Scientist: The target is a bacterial lipocalin-like domain-containing protein, possibly just one domain of it, with this sequence: MPFKLLAFLSYTFGLIAHAATPAAPAPAAAVLLGTWQVDLRPTPDAPPYFQELVITAVDGQTFTGTFYGAPLSEGRLNTAWGTVRIAFATADGSGPYHHSAVLKGDTLEGLTNSTGRDFLAYWSAKKP

The starting design is a 72-residue minibinder: NSEEALERFLEDAEEILEDYEEEIEEHGDNPEKTASIKEAFRRRLGHAREKYYEAAGGPDEEVDLAFLRLLQ

Backbone model:
Amino acid sequence: MPFKLLAFLSYTFGLIAHAATPAAPAPAAAVLLGTWQVDLRPTPDAPPYFQELVITAVDGQTFTGTFYGAPLSEGRLNTAWGTVRIAFATADGSGPYHHSAVLKGDTLEGLTNSTGRDFLAYWSAKKP
Amino acid sequence: NSEEALERFLEDAEEILEDYEEEIEEHGDNPEKTASIKEAFRRRLGHAREKYYEAAGGPDEEVDLAFLRLLQ
Repeated sequence: MPFKLLAFLSYTFGLIAHAATPAAPAPAAAVLLGTWQVDLRPTPDAPPYFQELVITAVDGQTFTGTFYGAPLSEGRLNTAWGTVRIAFATADGSGPYHHSAVLKGDTLEGLTNSTGRDFLAYWSAKKP
Repeated sequence: NSEEALERFLEDAEEILEDYEEEIEEHGDNPEKTASIKEAFRRRLGHAREKYYEAAGGPDEEVDLAFLRLLQ
């Protein structure tokens, strides 16, 4: 069985490599790794108010990380339209939060749709 | 406990919001006063949020999103 198992794994890997985007993440997606200071100021003229989004791994079209020190869920990314776009989820007693962002220059410009509180928050994030 | 701290924040925020709404109703046709009232409202809510953090041991997404909802 070891000979057929090795052939199976090679065949499966080859098919995935052809159907998937590059076998390694695109260079633009790697920019996500690290700590992002998310500015949660309530209005454009308010002082900044920072909380951390930490992206710990990028794997294909998914990522893992933490927000407020807790694991985020459903981390997704897409680089096919010329820049890095992401989405992820968090939740608490007030319901789910659906976050999305687009990378413009060195800044993530983000939206958080709070379906439990019925509002949309804007935020931006930069690496320190 | 963090449940008690959240309840206290919401009680403080409700009182702060009521005071803010009264001041806007009374002075809302004056742009300079409205700007000052909004700044004071932001500061009072910020202080209530910091009191929550001290009681609960740190920042909290639920409280921060409530804060944003009230100020946007």

How does it sit on the target?

Colleague: Mostly through its third helix. Binder E61 lies against target F67, Y68 and Y97 and hydrogen bonds to T90, while binder E62 engages target D92, S94 and R117. Binder D64 hydrogen bonds to target Y49 and Y68. Further along, binder L65, F67, L68 and L71 cover a largely nonpolar surface made of target L40, P42, Y97 and F119, and binder R69 reaches target R117 and F119. From the second helix, binder R49 and Y53 meet target Y49, and binder P59, in the connecting loop, rests on target Q51 and Y68. All structures and binding effects here are computed, with none measured experimentally.

Scientist: Summarise what the binder replacement R49E does to binding.

Colleague: Predicted binding is greatly reduced. Binder R49 lies against target Y49, and with glutamate the candidate has no reliable pose. Arginine's long, positively charged side chain may suit that aromatic ring better than a shorter, acidic one.

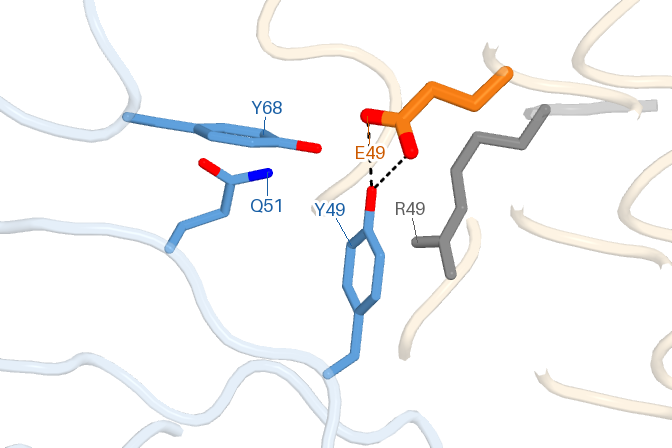
R49E is shown with target Y49, Q51 and Y68, with the old side chain in gray, the new one in orange and target residues in blue. Dashes in these pictures mark polar contacts in a single prediction; the text counts only contacts that most of the models share.

Scientist: Should L71D be avoided?

Colleague: Yes, binding is predicted to drop. Binder L71, at the end of the third helix, rests on target P42, and the candidate's placement is uncertain. Proline offers a nonpolar ring, which is probably a poor partner for a carboxylate.

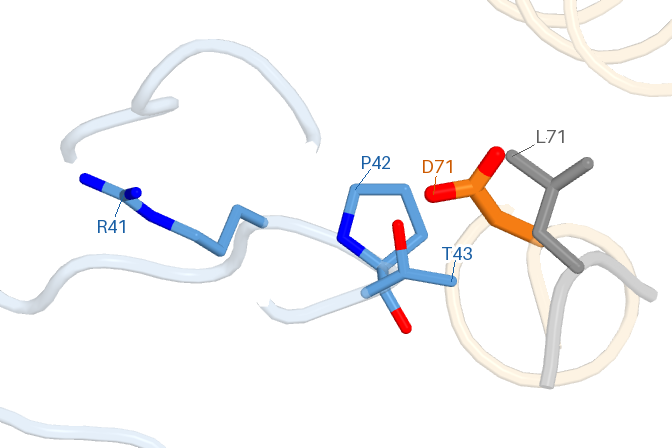
L71D is overlaid on the parent's pose near target R41, P42 and T43.

Scientist: How does D64I compare with the parent sequence in affinity?

Colleague: It falls far short in the prediction. Binder D64 hydrogen bonds to target Y49 and Y68, which an isoleucine side chain cannot do. That loss plausibly explains why no convincing complex forms in the model.

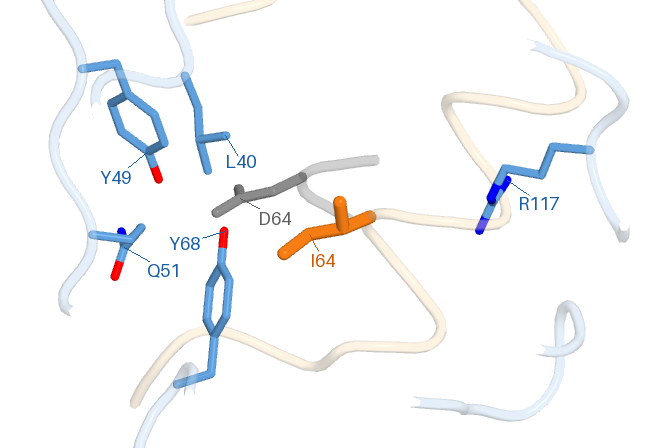
D64I is overlaid on the parent's pose near target Y49, Q51 and Y68.

Scientist: What is the binding consequence of Q72W?

Colleague: Much weaker predicted binding. Q72, the binder's last residue, only grazes target F119 and L120, so its existing contacts hardly explain the drop. The large indole may be hard to accommodate, but there is no dependable pose to confirm that.

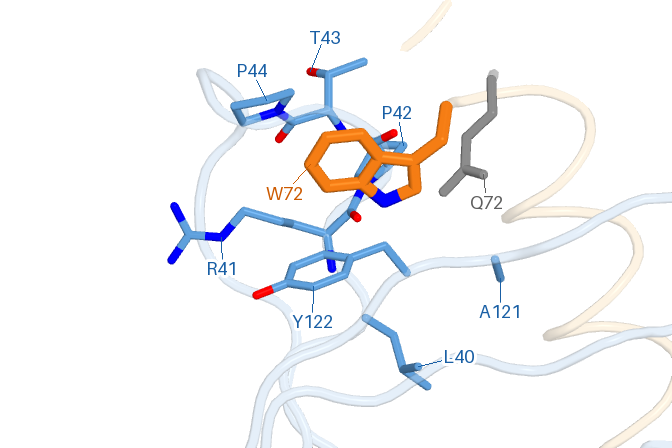
Q72W is overlaid on the parent's pose near target R41, P42, A121 and Y122.

Scientist: Should Q72R be avoided?

Colleague: Yes, modelled binding drops sharply. Arginine stays polar but adds length and charge where glutamine brushes target F119 and L120. The candidate has no clear docking position, and the cause remains open.

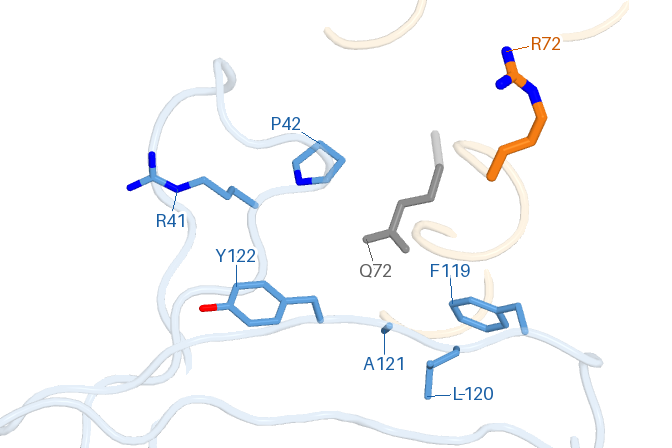
Q72R is overlaid on the parent's pose near target R41, F119 and L120.

Scientist: I would like to know how E61R compares with the parent sequence.

Colleague: Its expected affinity is far lower. Binder E61 sits near target D92, so a positive charge might look attractive. But the glutamate also fits against target F67, Y68 and Y97 and hydrogen bonds to T90. Arginine yields no trustworthy pose, suggesting that this fit matters more than relieving the repulsion.

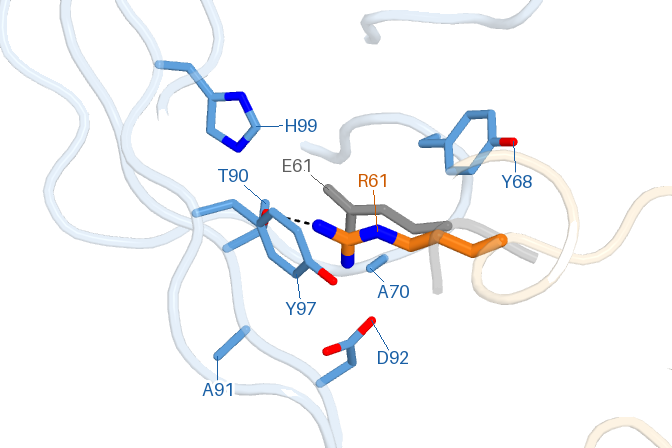
E61R is shown with target Y68, T90, D92, Y97 and H99.

Scientist: Summarise the effect of L65Q.

Colleague: Strongly reduced binding is predicted. Binder L65, midway along the third helix, nestles against target Y97 and F119. Glutamine would put a polar amide against those rings, probably giving up water without adequate compensation, and the model cannot place this candidate with confidence.

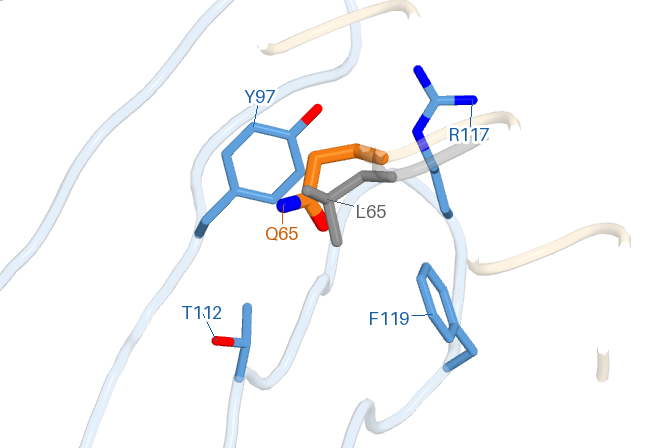
L65Q is overlaid on the parent's pose near target Y97, T112, R117 and F119.

Scientist: Is D64M one to avoid?

Colleague: Yes, predicted binding falls steeply, with no settled pose. Methionine is flexible and unbranched, yet fares poorly just as isoleucine does. That points to the missing hydrogen bonds with target Y49 and Y68 more than to one awkward shape.

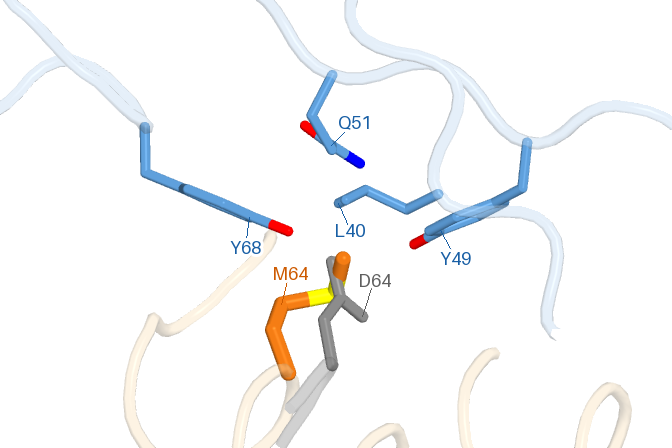
D64M is overlaid on the parent's pose near target L40, Y49 and Y68.

Scientist: How does A66D measure up to the parent sequence?

Colleague: It falls far below it in computed affinity. Binder A66 makes only glancing contact with target R117. Aspartate could in principle pair with that arginine, but no reliable complex supports this. It is also a poorer helix former than alanine and adds charge to an already acidic stretch, either of which might contribute.

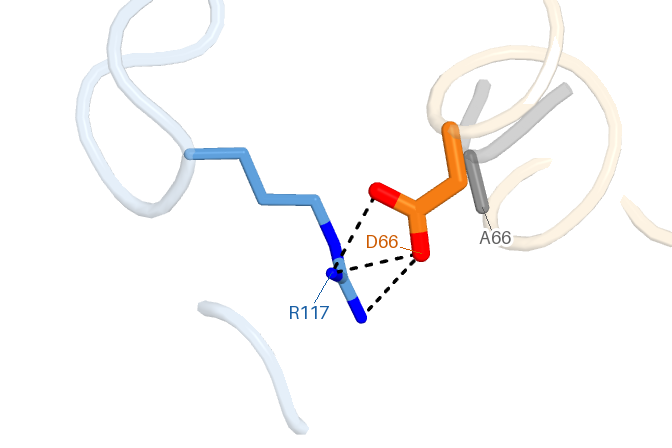
A66D is shown with target R117.

Scientist: What does D60S do to binding?

Colleague: Predicted binding is greatly enhanced, and this candidate becomes the parent sequence. Binder position 60 lies in the loop just before the third helix. Both aspartate and serine only skim target Y68, so direct contacts don't explain the gain. Removing a negative charge beside binder E61, E62 and D64 may help the start of the helix settle.

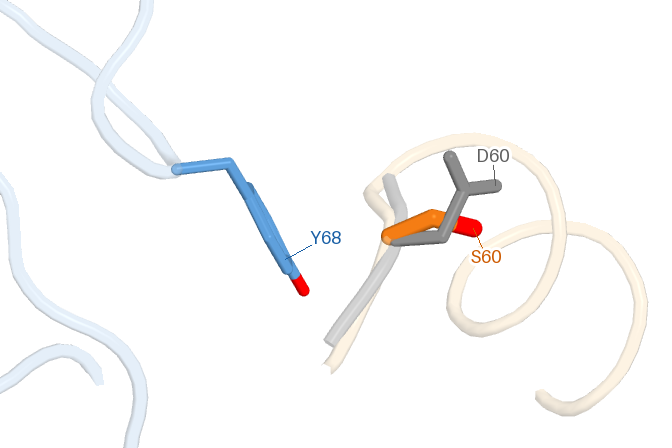
D60S is shown with target Y68.

Scientist: With D60S in place, should A66L be avoided?

Colleague: No, it boosts predicted binding and is carried forward. Where alanine scarcely reaches target R117, leucine lies against it, plausibly using the nonpolar part of the arginine side chain. There are costs: binder E62 loses its backbone hydrogen bond to target R117, and binder L65 and L68 lose contact with target F119. The new packing appears to outweigh them.

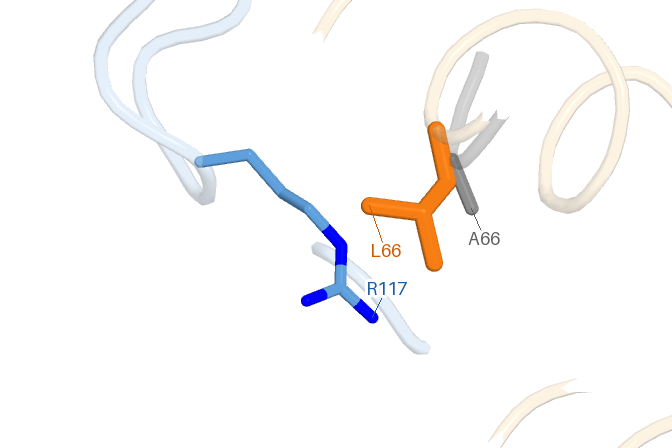
A66L is shown with target R117.

Scientist: How does D64K compare with the parent sequence, now D60S+A66L?

Colleague: It is predicted to bind far less well and has no credible pose. Lysine is long and positive, and its charged amine cannot accept hydrogen bonds from target Y49 and Y68. Together with isoleucine and methionine, it suggests that these tyrosines want a compact hydrogen bond acceptor.

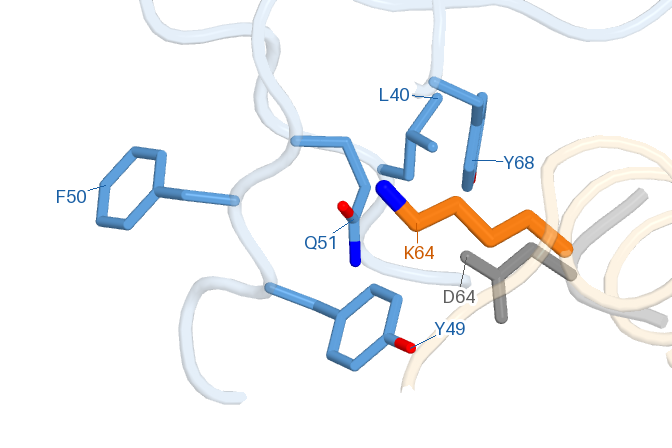
D64K is overlaid on the parent's pose near target Y49, Q51 and Y68.

Scientist: Summarise the binding consequence of E61D.

Colleague: A large predicted loss. In this parent, binder E61 hydrogen bonds to target T90 and H99 while lying against F67, Y68 and Y97. Aspartate keeps the charge but is one carbon shorter, and the pose becomes uncertain. Given the arginine result too, the site seems to need both glutamate's reach and its carboxylate.

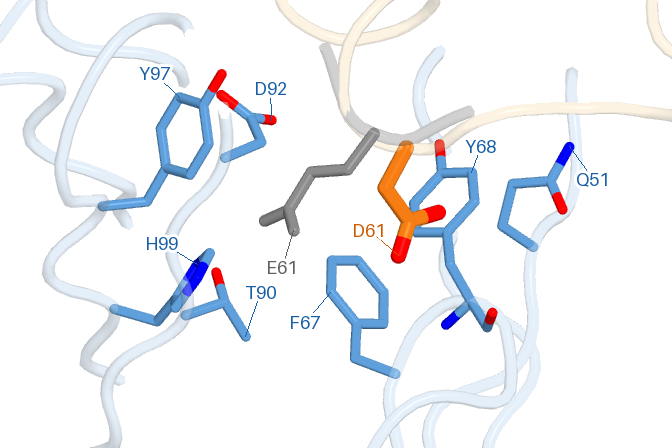
E61D is overlaid on the parent's pose near target F67, Y68, T90, Y97 and H99.

Scientist: Should Q72I be avoided?

Colleague: Yes, computed binding drops heavily, with no secure placement. In the current parent, binder Q72 hydrogen bonds to the backbone of target R41 and Y122 and touches P42. Isoleucine's side chain cannot make such bonds. Since tryptophan and arginine also do badly, a slim, neutral amide may suit this spot, though its contacts vary between parents.

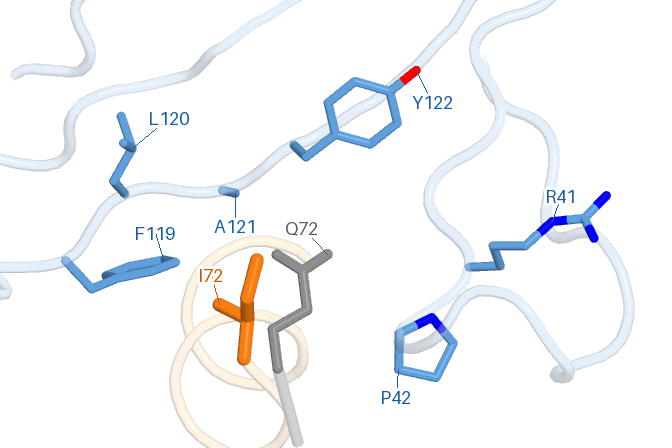
Q72I is overlaid on the parent's pose near target R41, P42 and Y122.

Scientist: How does R69K compare with the parent sequence in affinity?

Colleague: It outperforms the parent in the prediction and is kept. Lysine, in the binder's third helix, preserves the hydrogen bond to the backbone of target R117 and the contact with F119, but no longer packs against R117. Binder Q72 also gains a hydrogen bond to the backbone of target L120. That bond, or less crowding between positive side chains, could account for the benefit.

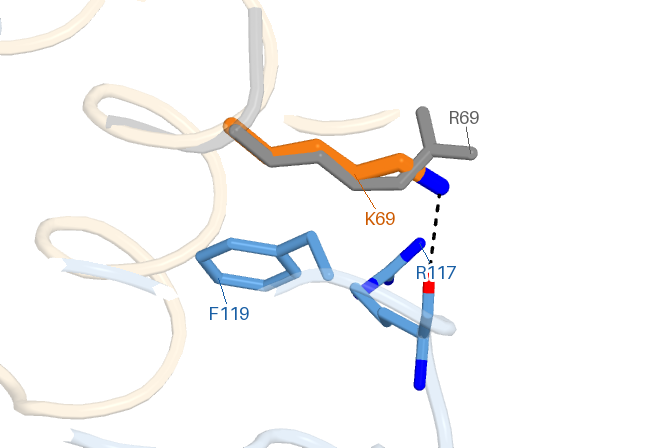
R69K is shown with target R117 and F119.

Scientist: What is the consequence of R49Y on top of D60S+A66L+R69K?

Colleague: Greatly reduced predicted binding, so the parent sequence stays. The binder's new tyrosine hydrogen bonds to target Y49, but the packing that arginine provides is gone. As with glutamate, losing that packing or the positive charge may be the cause. A new hydrogen bond does not guarantee a better interface.

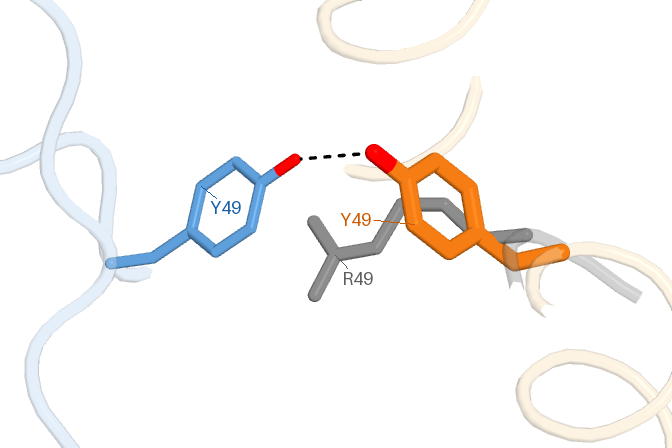
Binder R49Y is shown with target Y49.

Scientist: Which candidate is best overall?

Colleague: D60S+A66L+R69K, which has a confidently modelled interface and is predicted to bind far better than the starting design: NSEEALERFLEDAEEILEDYEEEIEEHGDNPEKTASIKEAFRRRLGHAREKYYEAAGGPSEEVDLLFLKLLQ

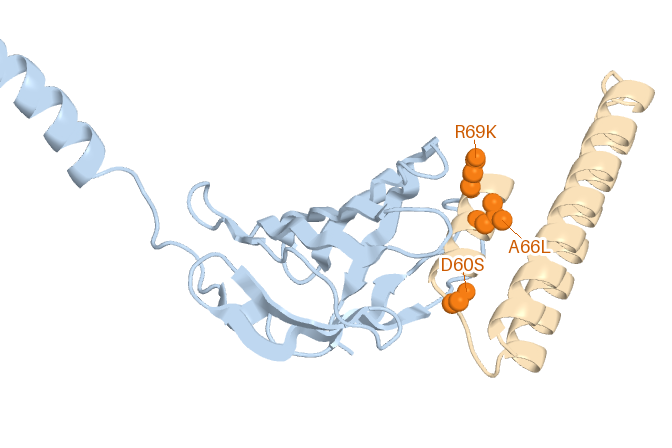
The whole final complex is shown with the target in pale blue, the binder in pale orange and the side chains of D60S+A66L+R69K as orange spheres.

Scientist: What does this target want from a binder, then?

Colleague: The predictions favor a helix with closely fitted acidic groups at one end and nonpolar packing further along. They favor glutamate at binder position 61, reaching target T90 among aromatic rings, and aspartate at 64, bridging target Y49 and Y68. Leucine suits binder positions 65, 66 and 71, against target Y97, R117 and P42 respectively. Around that core, they prefer the binder to have arginine at 49, serine at 60, lysine at 69 and glutamine at 72. Binder P59, E62, F67 and L68 also make contact, but no candidate tests them.

The predictions disfavor polar replacements for binder L65 and L71, aspartate at 60 or 66, and every alternative tried at 49, 61, 64 and 72. Charge matching alone is a poor guide here: modelled binding suffers when arginine is offered to target D92 or aspartate to target R117, so side-chain length, packing and hydrogen bond geometry deserve attention first.